Designing a minibinder for UPF0235 protein HGMM_F27H04C03

The target is UPF0235 protein HGMM_F27H04C03, from Bacteria candidate phyla.

Target sequence: MYTVHAMLREDAEGVVLTVRVKPRARRNSIIGMRNDALLVEVTAPPEQNKANDAVIALLAEALNISKSRVELLSGQTHRDKRLRIWGLTPSQCWERLQVVLGQRP

Starting binder: HLIYLILFLIYRRLARIPGRPFLYFDRRRDAVQAEGKDPALAARHAAKSDYFFSFYKHYAKRRRAAERRLMQ

Predicted complex (target, then binder):
């Protein structure tokens, strides 16, 4: 059983990532990591599709993959969302996320 | 239980067909992008990977659905 970091879990179809959304922010961005979740801020309320689209776009950009590889599994209307990342290993996801988090001012 | 085992095995095999080229072209795109010399080639590999990914994802989801029913 491999877990690179608690926020990244592998299942049969890919890597599952836990995200906590901070709504009503000034911009859409990845802001950090806390309590086994990736912290993401969005301008839209978390119950709207715009918030989900923003999370998907931010993850796809951070992981350097197509948006089609990012799938919302749960939390469509909640701040706590689970997403599947297709086509990457947990190590690849962690390494790419670490680059983004390390480059943050 | 037996019907869901059969469906699981079928979709597992079907997912392999597009899954291999999906991953192959992903790796090709990453390699070309890391060299930084030919963004058009990287884009072509990405497009091929996306094409096969659409089929892979479909079969992988059906495989998971059958597996879930088998576990009930």
């Amino acid at each position: 059983m491999y877990t690179v970091h608690a926020m990244l879990r592998e299942d049969a179809e890919g890597v599952v990532l836990t995200v906590r959304v901070k709504p009503r922010a000034r911009r859409n961005s990845i802001i950090g990591m806390r309590n086994d979740a990736l912290l993401v801020e969005v301008t839209a309320p978390p119950e709207q599709n715009k918030a989900n689209d923003a999370v998907i776009a931010l993850l796809a950009e951070a992981l350097n993959i197509s948006k089609s590889r990012v799938e919302l599994l749960s939390g469509q209307t909640h701040r706590d969302k689970r997403l599947r990342i297709w086509g990457l290993t947990p190590s690849q996801c962690w390494e790419r996320l670490q680059v983004v988090l390390g480059q943050r001012p | 239980h037996l019907i869901y085992l059969i469906l699981f095995l079928i979709y597992r095999r079907l997912a392999r067909i597009p899954g291999r080229p999906f991953l192959y072209f992903d790796r090709r795109r990453d390699a070309v992008q890391a060299e930084g010399k030919d963004p058009a080639l990287a884009a072509r590999h990405a497009a091929k990977s996306d094409y096969f990914f659409s089929f892979y994802k479909h079969y992988a989801k059906r495989r998971r659905a059958a597996e879930r029913r088998l576990m009930q």

All structures and changes in binding here are computed predictions, and none is confirmed by measurement.

How do the binder mutations Y to F at position 56 and K to A at position 57 affect recognition of the target? Predicted recognition suffers. The pair removes a hydroxyl and a positive charge from helix 2. Neither this variant nor its parent, the starting design, can be placed reliably on the target, so contacts cannot explain the loss.

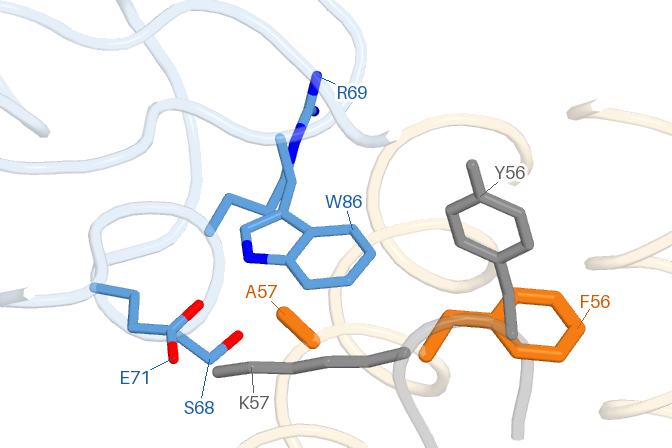
Binder positions 56 (Y to F) and 57 (K to A) with target S68, R69, E71 and W86; old side chains are gray, new ones orange and target residues blue. Only one of the repeated predictions is pictured each time, with dashes for its possible hydrogen bonds; the discussion ignores those that don't recur across predictions.

Do D to Y at position 26 and A to F at position 60 tend to improve or spoil binding? They are predicted to spoil it. Each helix gains an aromatic ring and helix 1 loses an acid, but the docking remains uncertain and neither mutation can be singled out.

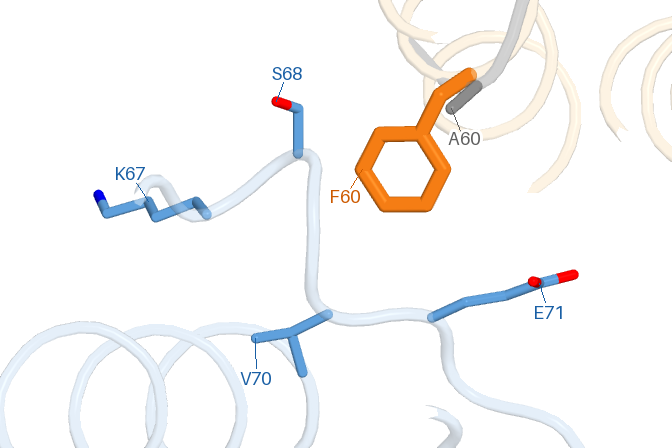
A to F at position 60 with target K67, S68, V70 and E71, the parent overlaid on the variant's pose.

Is S to R at position 49 helpful, harmful or neutral? Harmful, by prediction. A small polar side chain in helix 2 becomes long and positive, with no dependable contacts before or after to show why that matters.

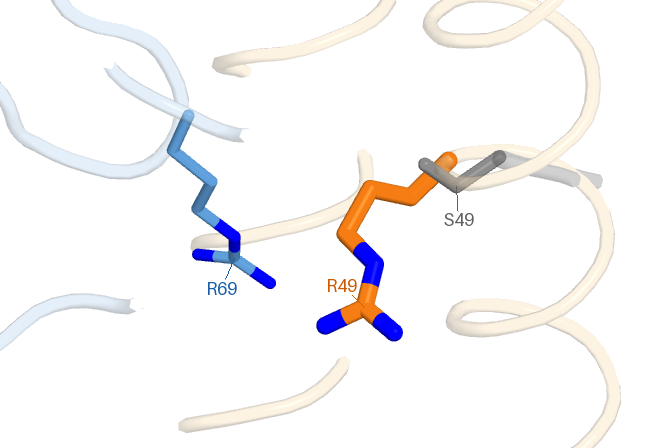
S to R at position 49 with target R69, the parent overlaid on the variant's pose.

Would the variant with F to L at position 53 bind less well than the parent? Yes, it is expected to. Leucine keeps this helix 2 site hydrophobic but gives up the flat ring, and the binder still has no clear place on the target.

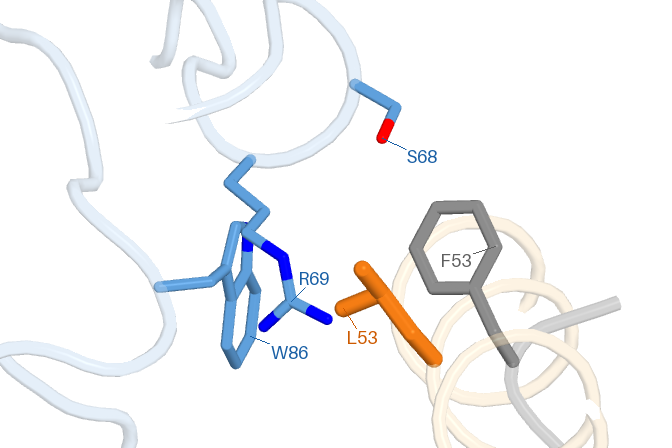
F to L at position 53 with target S68, R69 and W86, the parent overlaid on the variant's pose.

After Y to R at position 56, does binding go down? Yes, predicted binding falls. An aromatic ring gives way to a flexible, charged side chain, though the modelled complexes are too uncertain to reveal any lost contact.

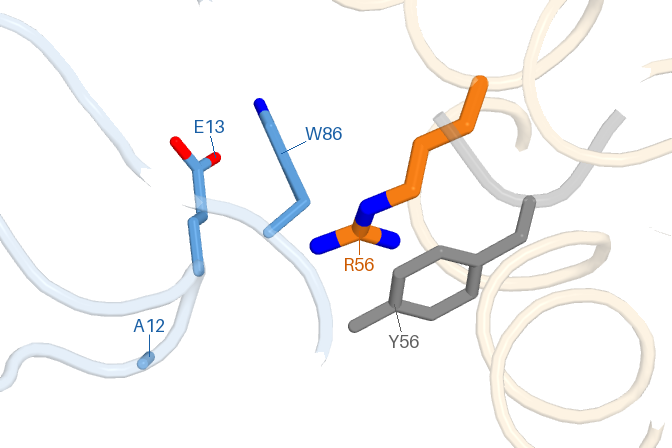
Y to R at position 56 with target A12, E13 and W86.

What does K to F at position 57 do to recognition? It suffers in the prediction. Phenylalanine offers hydrophobic surface but cannot donate hydrogen bonds as lysine does, and the binder's placement stays unresolved.

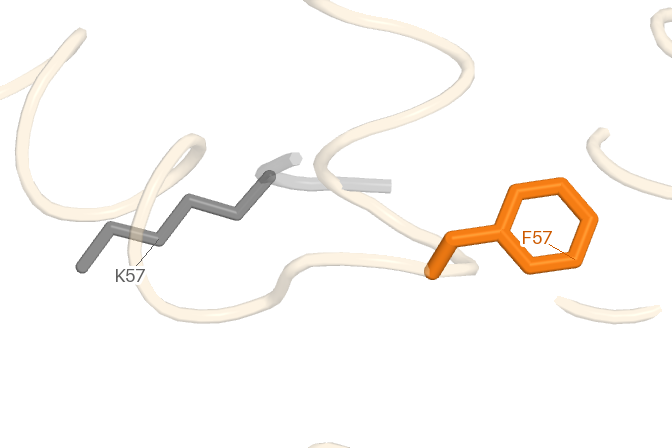
K to F at position 57, the parent overlaid on the variant's pose, with no target residue near enough to draw.

Does K to I at position 57 improve or spoil binding? It is computed to spoil it. Isoleucine is shorter, branched and uncharged. As with phenylalanine, no trustworthy interface emerges to account for the result.

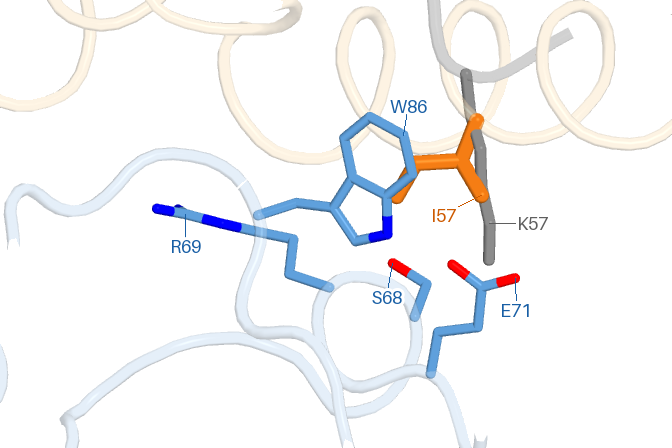
K to I at position 57 with target S68, R69, E71 and W86.

Does F to W at position 53 help, hurt or make no difference? It is predicted to hurt. Tryptophan keeps the aromatic character and adds bulk, but with the docking unsettled there is no basis for blaming a clash.

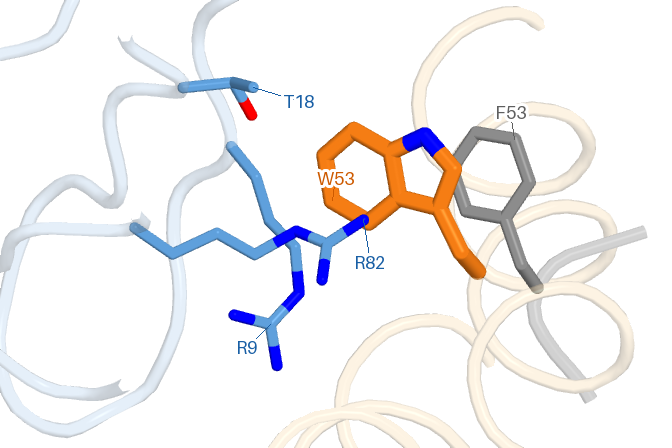
F to W at position 53 with target R9, T18 and R82, the parent overlaid on the variant's pose.

Would K to Q at position 57 leave the binder weaker than the parent? Yes, weaker in the model. Glutamine is polar but neutral. Every replacement here so far removes the positive charge, which may matter, although no reliable contacts support that inference.

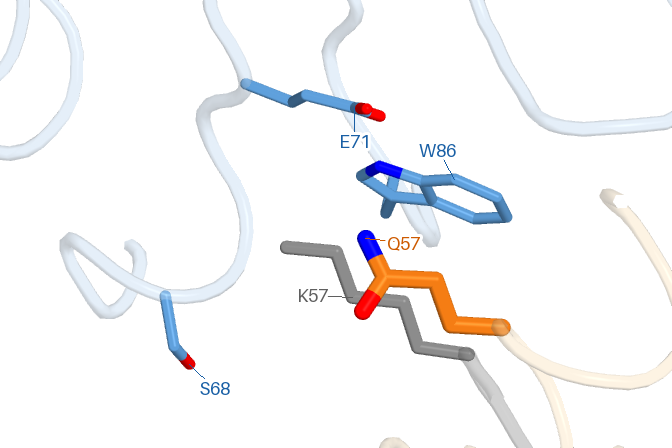
K to Q at position 57 with target S68, E71 and W86.

Does binding drop with Y to P at position 56 and R to I at position 64? Yes, it is predicted to drop. Proline tends to disrupt helices, so it may disturb helix 2, but the lost arginine could also contribute. The binding geometry is again undetermined.

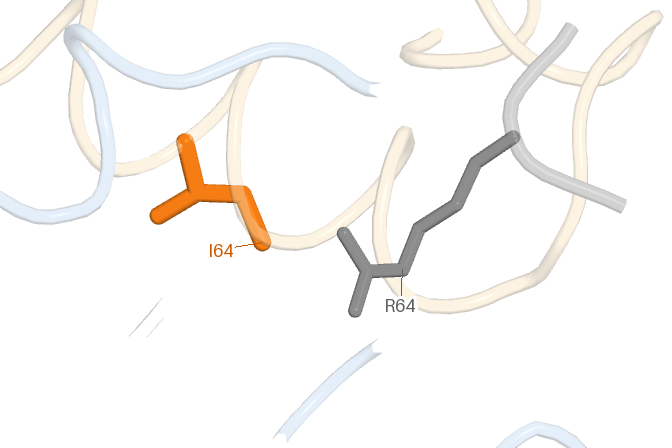
R to I at position 64, the parent overlaid on the variant's pose, with no target residue near enough to draw.

What is the effect of K to R at position 57 together with A to R at position 60? Computed recognition suffers, and no convincing complex forms. Position 57 stays positive this time, but the bulky new charge at 60 prevents a clean test of whether that is enough.

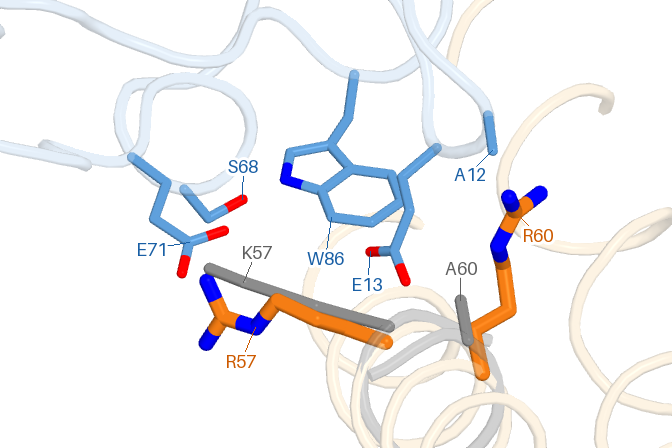
K to R at position 57 and A to R at position 60 with target A12, E13, S68, E71 and W86.

Is binding improved or spoiled by F to A at position 53? Spoiled, the prediction says. Alanine removes the ring altogether. Smaller and larger replacements have both lost to phenylalanine, hinting that its shape matters, though none yields dependable contacts.

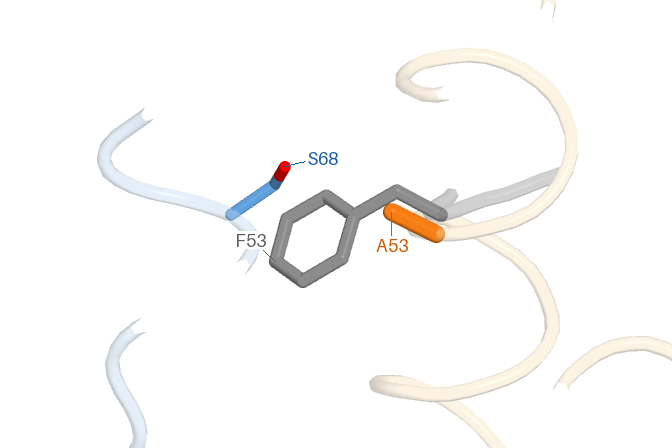
F to A at position 53 with target S68, the parent overlaid on the variant's pose.

Are R to E at position 68 and M to F at position 71 helpful, harmful or neutral? Very helpful, by prediction, and this variant becomes the parent. The binder now takes up a defined position on the target, yet neither new residue, both near the end of helix 2, makes a consistent contact with it. Reversing a charge in an arginine-rich stretch might ease repulsion within the helix, or the ring might steady the fold. The two effects cannot be separated.

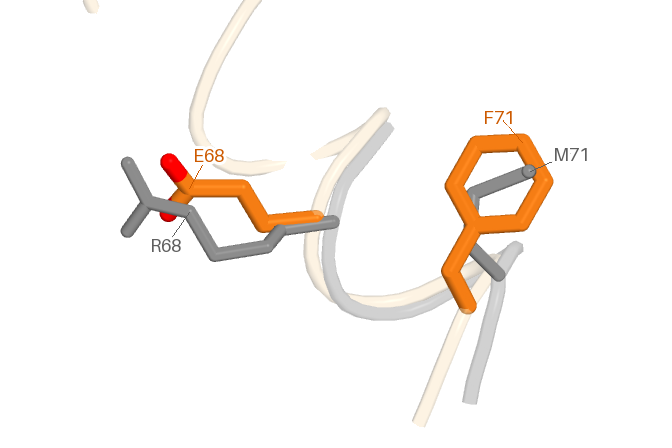
R to E at position 68 and M to F at position 71, with no target residue near enough to draw.

Would P to F at position 18 bind less well than this new parent? No, it is expected to bind better, and the mutation is kept. Neither residue at this helix 1 site holds a contact with the target, and binder R64 stops packing against target E13, so contacts do not explain the gain. Replacing proline restores a backbone hydrogen bond donor, which may stabilise the helix.

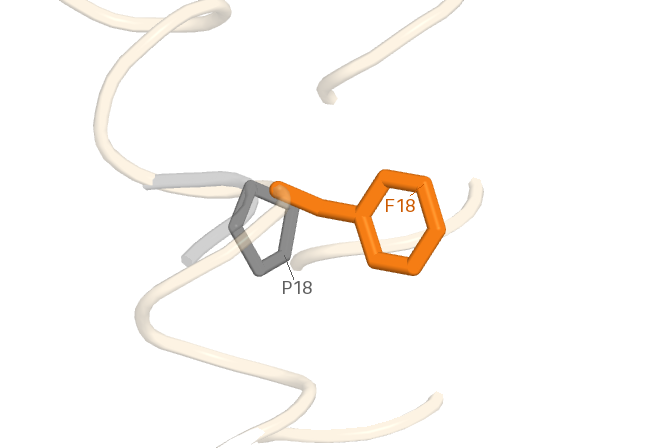
P to F at position 18, with no target residue near enough to draw.

Does binding go down after F to W at position 22? Yes, predicted binding falls sharply. In the parent, F22 in helix 1 rests against target R69 and G87. With tryptophan, the binder can no longer be docked with confidence, which suggests that the larger double ring does not fit there.

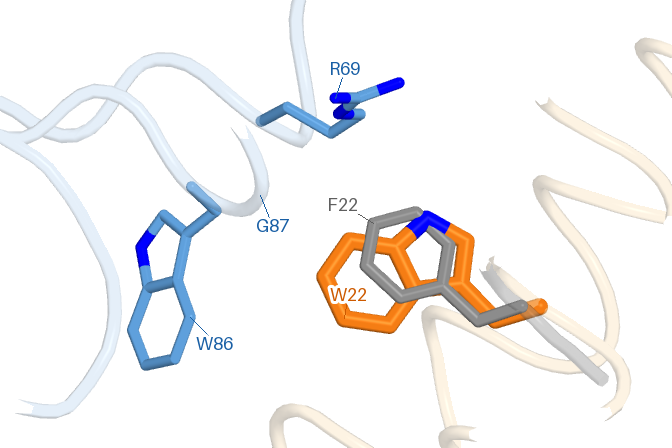
F to W at position 22 with target R69, W86 and G87.

How does L to F at position 23 affect recognition? Predicted recognition improves, and the mutation is carried forward. Both side chains lie against G87 in a target loop. Glycine leaves its backbone exposed, and a flat ring plausibly covers that surface better than branched leucine does.

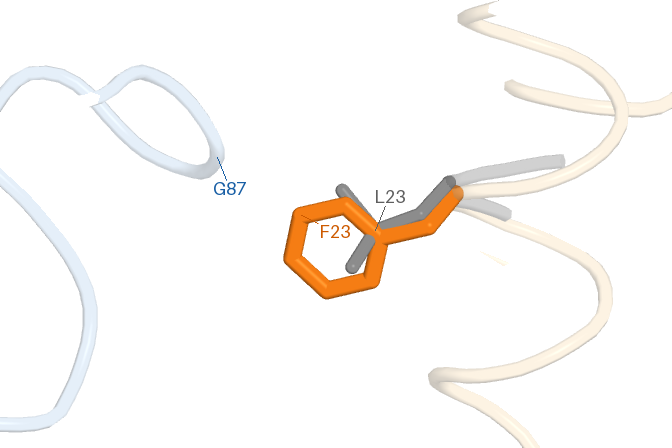
L to F at position 23 with target G87.

Do F to Y at position 23 and R to K at binder position 69 improve or spoil binding? They seem to do neither in the model, so the parent stays. Tyrosine still packs against target G87, consistent with a ring suiting this spot. Binder position 69 remains positive and has no lasting target contact either way.

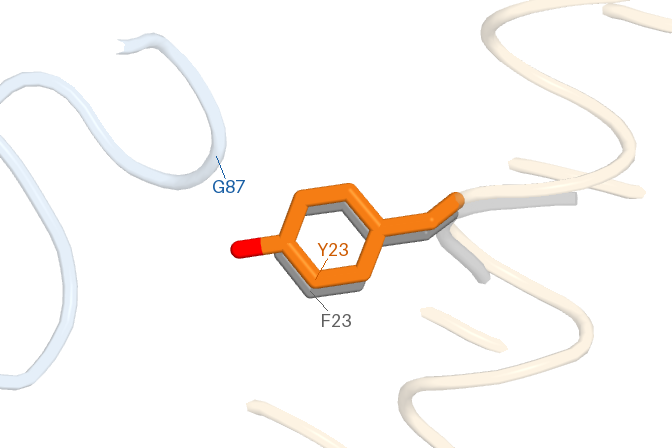
F to Y at position 23 with target G87.

Does K to Q at position 48 help, hurt or leave things level? It is predicted to be neutral and is not kept. Neither side chain at this helix 2 site engages the target steadily, which probably explains why losing the charge matters little.

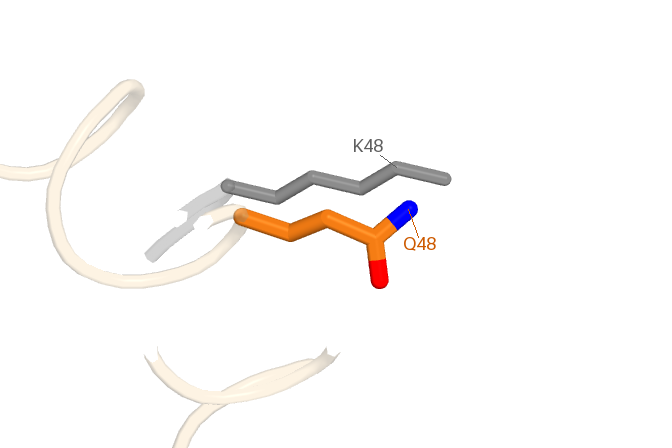
K to Q at position 48, with no target residue near enough to draw.

Would D to L at position 50 bind less well than the parent? Yes, far less well by prediction. D50 in helix 2 forms a hydrogen bond with S66 in a target loop. Leucine cannot make that bond, and the variant loses its defined placement, suggesting that the aspartate is a polar anchor.

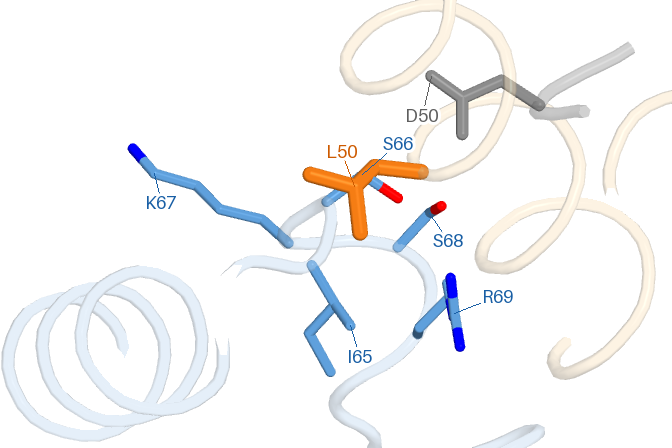
D to L at position 50 with target I65, S66, K67, S68 and R69, the variant overlaid on the parent's pose.

Which design comes out best? It is the one combining P to F at position 18, L to F at position 23, R to E at position 68 and M to F at position 71. It has a confidently modelled interface and is predicted to bind far better than the start.

Final binder: HLIYLILFLIYRRLARIFGRPFFYFDRRRDAVQAEGKDPALAARHAAKSDYFFSFYKHYAKRRRAAEERLFQ

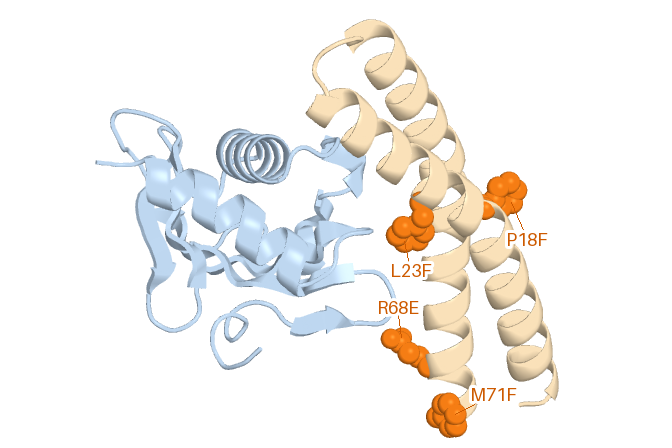
The final complex, with the target pale blue, the binder pale orange and side chains that differ from the start as orange spheres.

What does this target want from a binder? The predictions favor aromatic packing bordered by polar contacts. In helix 1, binder F22 covers target R69 and G87, and a ring at position 23 lies on G87. In helix 2, binder F53 meets target S68, R69 and W86, while binder Y56, K57, A60 and K61 also gather around that tryptophan. K57 additionally hydrogen bonds to the backbone of target S68.

Around this patch, the modelled interface pairs binder D50 with target S66, and binder R29 and Q33 with target N64, through hydrogen bonds. The binder's acidic D26 and D30 form salt bridges with target R69 and R96 respectively. Its basic K61 pairs with target E71, and its R63 and R64 with target E13. Binder R29 also sits near the like charges of target R69 and R96, as binder R64 does near target R84, at an unknown cost.

The predictions most strongly disfavor tryptophan at binder position 22 and leucine at 50. They also favor keeping F53, Y56 and K57, though those were tested only before the binder had a reliable pose. Finally, they favor retaining F18 and the E68 and F71 pair, which improve computed binding without steady target contacts of their own.